The target was pyruvate ferredoxin/flavodoxin oxidoreductase from Chloroflexota.

Target sequence: MYHDLIISGSGGQGALFAGQLLAYAAMDAGLQVTWMPSYGPEMRGGTAHCTVIVSDTPIGAPLVRNPQTVIALNRPSLDKYEPLVATGGLLIYNSSLAGREPTRPDIVIVGVPGSDLAREIGDERVLNMVMLGVFLRLKPFLPLEAVCQALERHLGKRQRTLLTLNHAALRRGFNRPAVPVPL

Starting minibinder sequence: DYEIYFFMKLGSEPEEFEFDGKKYSVSVEDDDGELEVIVKDEDGNEVDPPAKVVEADDDDNVVPHVKMEDN

Here is the predicted structure of the unmutated complex.
Amino acid sequence: MYHDLIISGSGGQGALFAGQLLAYAAMDAGLQVTWMPSYGPEMRGGTAHCTVIVSDTPIGAPLVRNPQTVIALNRPSLDKYEPLVATGGLLIYNSSLAGREPTRPDIVIVGVPGSDLAREIGDERVLNMVMLGVFLRLKPFLPLEAVCQALERHLGKRQRTLLTLNHAALRRGFNRPAVPVPL
Amino acid sequence: DYEIYFFMKLGSEPEEFEFDGKKYSVSVEDDDGELEVIVKDEDGNEVDPPAKVVEADDDDNVVPHVKMEDN
């Protein structure tokens, strides 16, 4: 089993936090995991992103040029990463902020009104958890409850005021009707 | 430079990774109450990239940070 994922958004949308959460959940499950935040020279212009690799075998290079999955939280991230998704890969994008639809014919594209859903839940800051929940439904290598437990165990101090809303956001994204992803 | 974060249990087997076409392993050891990040190449020789544990908790979860230079 091998998964790679880039999560990208503007500063404050919690792309890095979502990647850390997934990494902690993978660690709890006994998987090999790397998390690599990007403020490196390749990523300029105010985007924050991270690369998460999860595997039950030795991990290859921590750099991924053509990720199997991208979660794009805003328009600049969509513009940057749509062309980079591997053929047959998955693009989950925040349609609330995208301002356009992706056009790649060779990938699976899932539009999520993530900012609108976060607002309905009660706080736009849980956008990242909505989008991560959709990812977990589409790539179910970890149970939703394992990710919820990791959130509380490893990151509870950092987001105590949002803990209940983060759980709700994960569940909303996970339980959203979605087109099954071919493997 | 690339900053890589691993998520491990203290005392677990080393985690393998590749960087720039070469294989490495990372582990964390407790040296007299001080957590130390050990990186080895595929021949088992220690290499010495900038590295440290950036998070540790009471359940032996550790997060080593390893900075790998792109030559």

All structures and binding effects here were predicted by a model, and experiments might show otherwise.

The first mutant combined the binder replacements I4L, F19L and N61Q. I4 had rested against target T34 and P62, and N61 against target M27, while F19 had no stable contact. Predicted affinity decreased relative to the starting design. L4 exchanged target T34 for M36, L19 reached target P62 and L63, and Q61 added hydrogen bonds to target D28 and H154. Binder F6 also left T34, so lost packing there may have outweighed the gains.

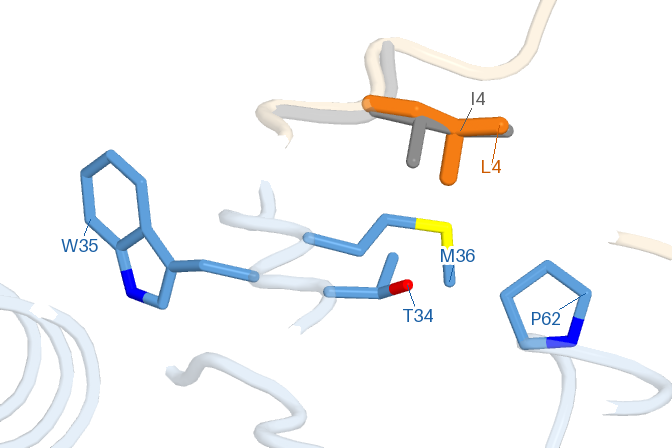
I4L beside target T34, M36 and P62, with the old side chain gray, the new one orange and target residues blue. These views use one predicted model apiece and draw its polar contacts as dashes; the text goes by what most predictions agree on, which may be fewer bonds.

E3Y and V63W altered a glutamate that grazed target W35, M36 and P37 and a valine lying against target Y24. The modelled interaction became much weaker, and the binder could not be placed reliably. Either aromatic side chain may have been too bulky.

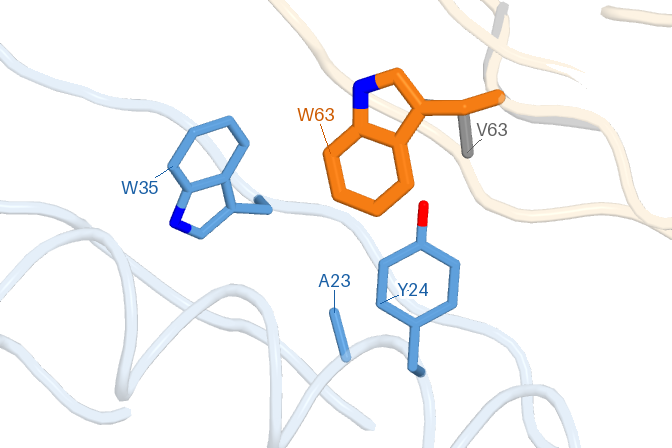
V63W superimposed on the earlier pose, near target A23, Y24 and W35.

M8L, I38V and E55D came next. M8 had brushed target M27, I38 had no consistent partner, and E55 formed a salt bridge with target R158. This mutant underperformed the starting design in silico. Its position on the target was uncertain, although the shorter aspartate may have reached the arginine less easily.

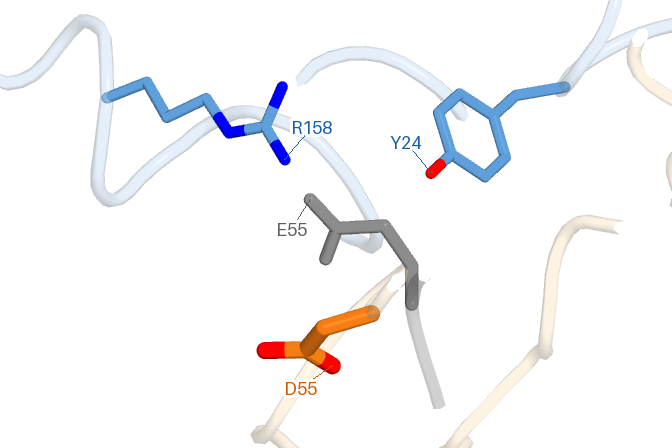
E55D with target Y24 and R158.

E18D and N61T changed residues touching target G60 in a loop and M27 in a helix, respectively. The pair was predicted to strengthen binding, and the mutant became the current lead. D18 formed a backbone hydrogen bond with target G60 and also touched A61, while T61 contacted both M27 and H154 of the target. Either gain could have helped, apparently enough to offset binder D59 approaching the similarly charged target D28.

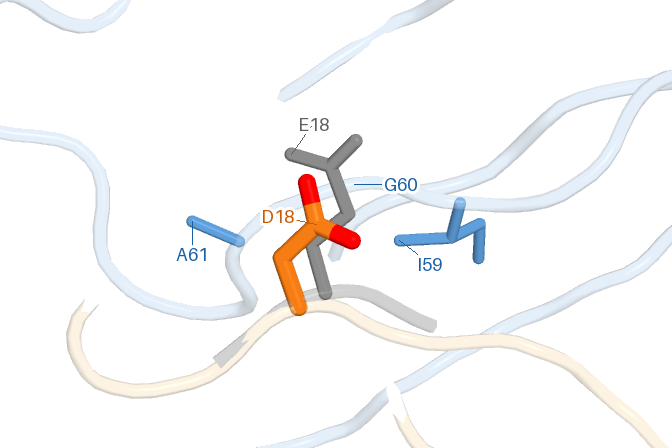
E18D alongside target I59, G60 and A61.

E46V, at a loop position without stable target contact, was paired with T61N, at the threonine touching target M27 and H154. Predicted affinity was essentially unchanged, and the current lead was kept. N61 lost target H154, but binder D59 was no longer near target D28, so the two effects may have cancelled.

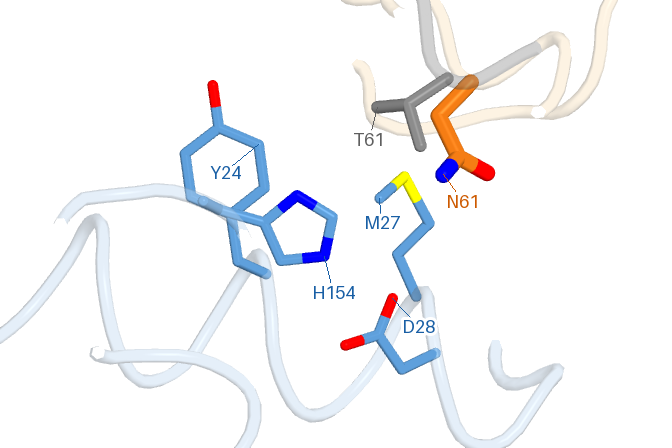
T61N among target Y24, M27, D28 and H154.

Another mutant carried Y5W, F7E and E16W. Y5 had paired its backbone with target W35 and leaned on W35 and P37; F7 sat among target A23, Y24, M27, V33 and W35; E16 skimmed target P58 and I59. The predicted effect was strongly negative, and no dependable complex emerged. Placing a charge in the hydrophobic site of F7 was a plausible cause, though either tryptophan could have contributed.

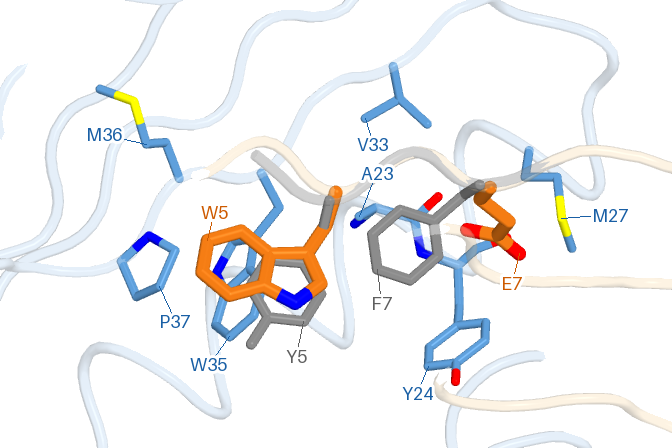
F7E and Y5W overlaid on the earlier pose, with target Y24, M27, V33, W35 and P37.

E15Q and D18E both lay in the binder's second strand, where E15 touched target Q32 and D18 engaged target G60 and A61. Predicted affinity increased, making this mutant the current lead, with T61 retained. Q15 added a hydrogen bond to the backbone of target V33, the restored E18 bonded through its backbone to target I59, and binder E16 settled against target P58. Unlike glutamate, glutamine can donate a side-chain hydrogen bond, which may have contributed.

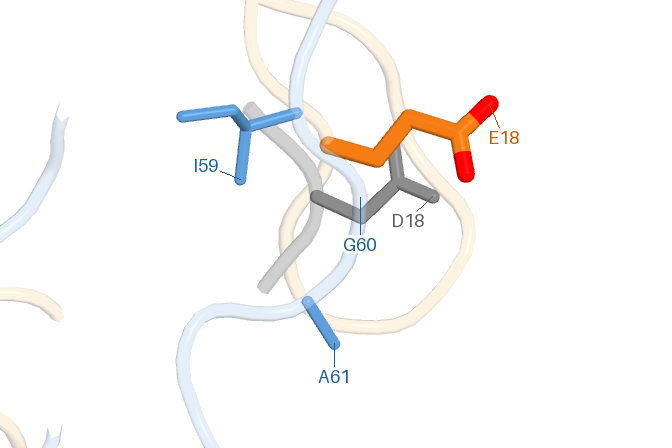
D18E next to target I59, G60 and A61.

K9W and E18Q replaced a lysine in marginal contact with target M27 and D28 and the glutamate at target I59 and G60. Binding was predicted to weaken greatly. Without a trustworthy bound structure, the effect of added bulk could not be separated from that of lost charges.

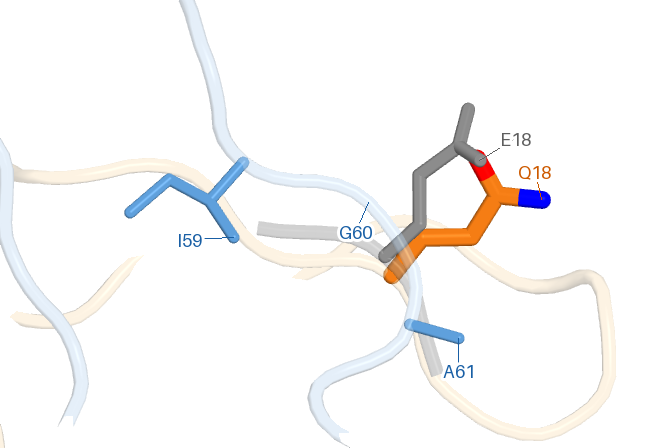
E18Q placed on the earlier pose, beside target I59, G60 and A61.

F6Y, at a residue resting on target T34, accompanied E18R, again at the contact with target I59 and G60. The mutant badly underperformed the current lead in silico. Y6 still touched target T34, but R18 lost the backbone hydrogen bond and only skirted the loop. Binder Y2 also lost target M36, and Q15 its bond to target V33. The long, positive arginine may have loosened the interface, although the tyrosine could not be excluded.

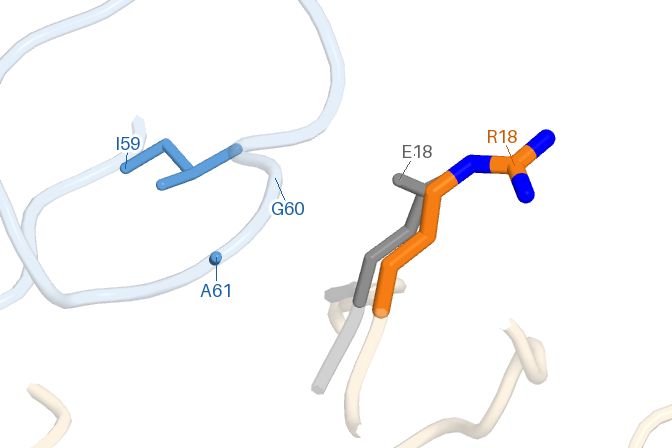
E18R with target I59, G60 and A61.

Q15Y and T61I were then introduced. Q15 had engaged target Q32 and V33, while T61 lay against target Y24, M27 and H154 in the current lead. Predicted affinity decreased sharply. Y15 covered target Q32, V33 and T34 without the hydrogen bond, and I61 retained only target M27. Those losses probably mattered more than a new hydrogen bond between binder E55 and target Y24.

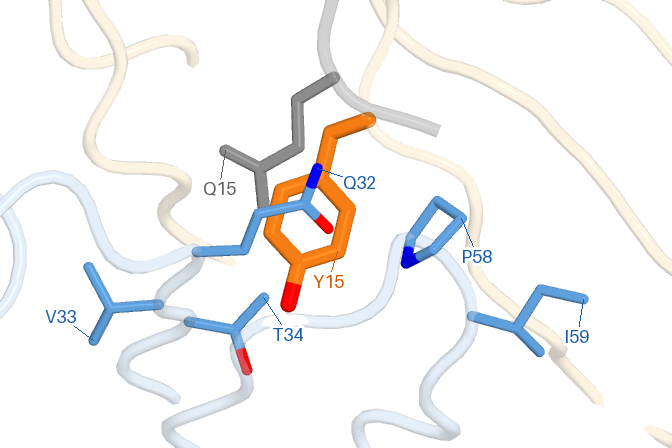
Q15Y near target Q32, V33 and T34.

M8K, E16T and E46V affected a methionine grazing target M27, a glutamate against target P58, and a loop residue with no lasting contact. The modelled interaction got stronger, and all three replacements passed into the current lead. The contacts did not explain this, since K8 and T16 touched the target only lightly and V46 gained no partner. The binder's reduced negative charge was one possible reason.

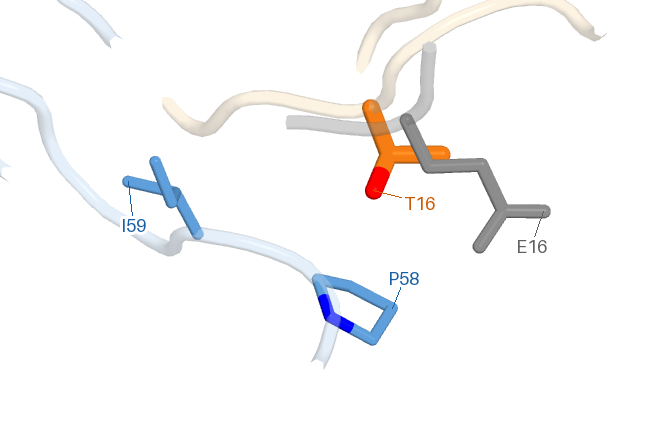
E16T beside target P58 and I59.

In the mutant with F7M, K8V and E55P, the original residues had respectively occupied the hydrophobic site by target W35, brushed target M27, and by now only skimmed target Y24 and R158. A large weakening of binding was predicted, with no well-defined placement. Losing the aromatic ring may have cost packing, and proline may have disrupted the binder's fifth strand.

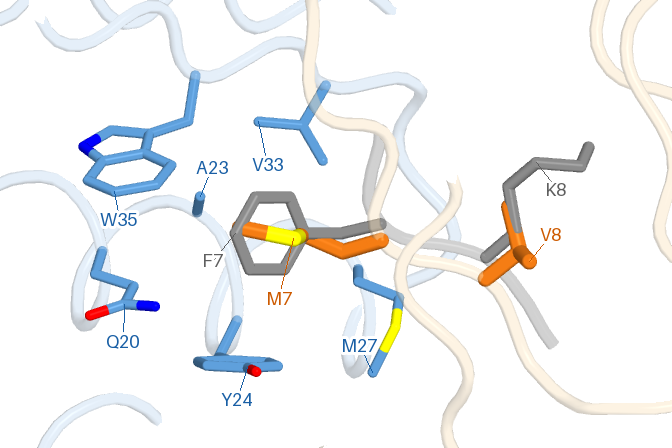
F7M and K8V with target A23, Y24, M27, V33 and W35.

K9F and E18H changed the lysine at the edge of target M27 and D28 and the glutamate whose backbone now bonded to target G60. Their predicted effect was markedly negative. No reliable contacts were available to explain it, but this mutant resembled K9W with E18Q in adding an aromatic ring at position 9 and removing the acid at 18.

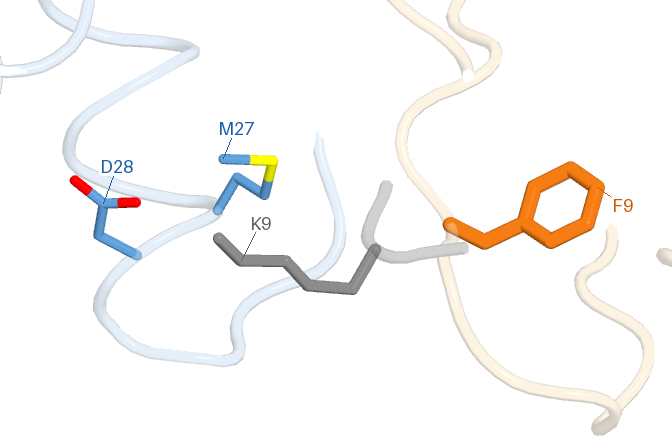
K9F superimposed on the earlier pose, near target M27 and D28.

F7Y and D59E altered the ring in the target's hydrophobic site and the aspartate near target D28. The modelled interaction got weaker. Y7 kept the same neighbours and E59 no longer approached target D28, but binder T61 lost target H154. That loss, or the cost of a hydroxyl in nonpolar surroundings, may have been responsible.

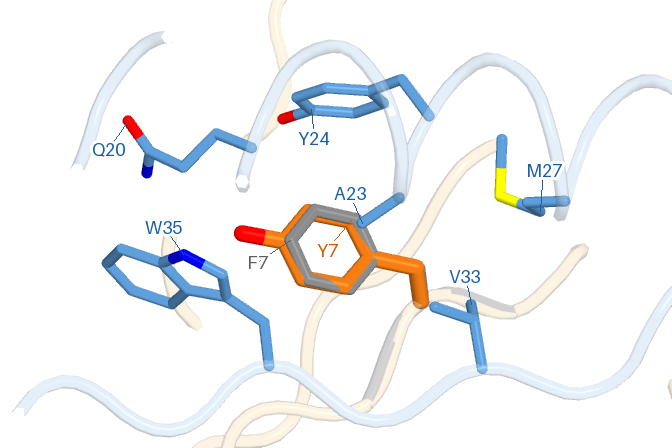
F7Y among target A23, Y24, M27, V33 and W35.

F7W, E18A and E55W replaced the same phenylalanine, the glutamate against target G60 and A61, and the glutamate loosely touching target Y24 and R158. Predicted affinity fell far below that of the current lead, and the binding mode was unresolved. Tryptophan may have overfilled the site of F7, though the other replacements could also have been responsible.

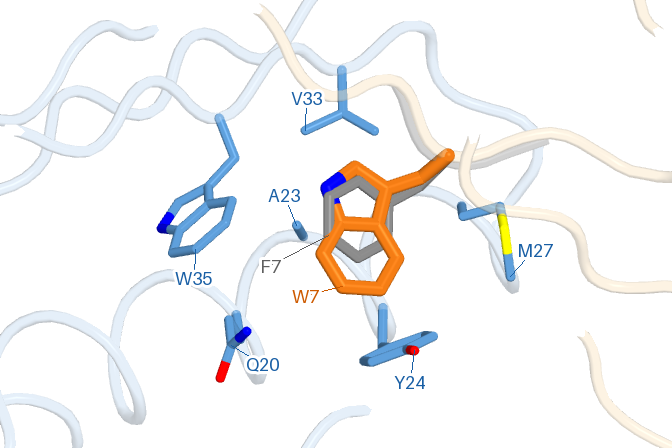
F7W with target A23, Y24, M27, V33 and W35.

The best design overall carried M8K, E15Q, E16T, E46V and N61T, and it far outperformed the starting design in silico, with a confidently predicted interface.

Final sequence: DYEIYFFKKLGSEPQTFEFDGKKYSVSVEDDDGELEVIVKDEDGNVVDPPAKVVEADDDDTVVPHVKMEDN

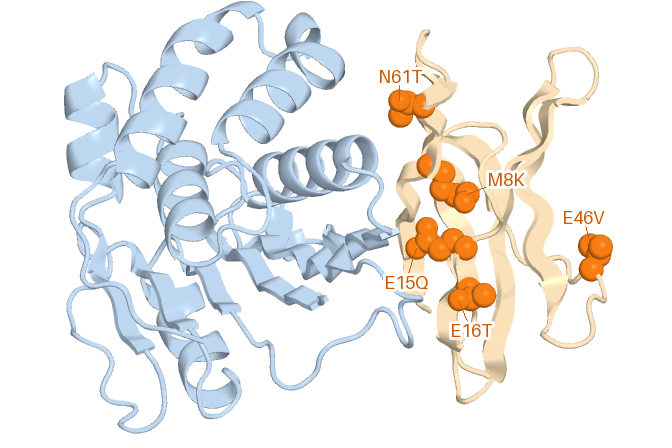
The final complex, with the target pale blue, the binder pale orange and side chains differing from the start as orange spheres.

The predictions favored a binder whose first strand paired with target W35 through the backbone of Y5 and presented aromatic or aliphatic side chains. Binder Y2, I4 and F6 covered target T34, M36, P62 and L63, while F7 occupied the site formed by target A23, Y24, M27, V33 and W35. Around this core, they favored glutamine at binder position 15 for bonding to target V33, an acidic residue at 18 beside target G60, and compact T61 and V63 against the target's helices, with binder D57 hydrogen-bonded to target H154. They disfavored replacing F7, removing the acid at 18, and introducing aromatic residues at 9, 15 or 63, although each of these was tested only alongside other replacements.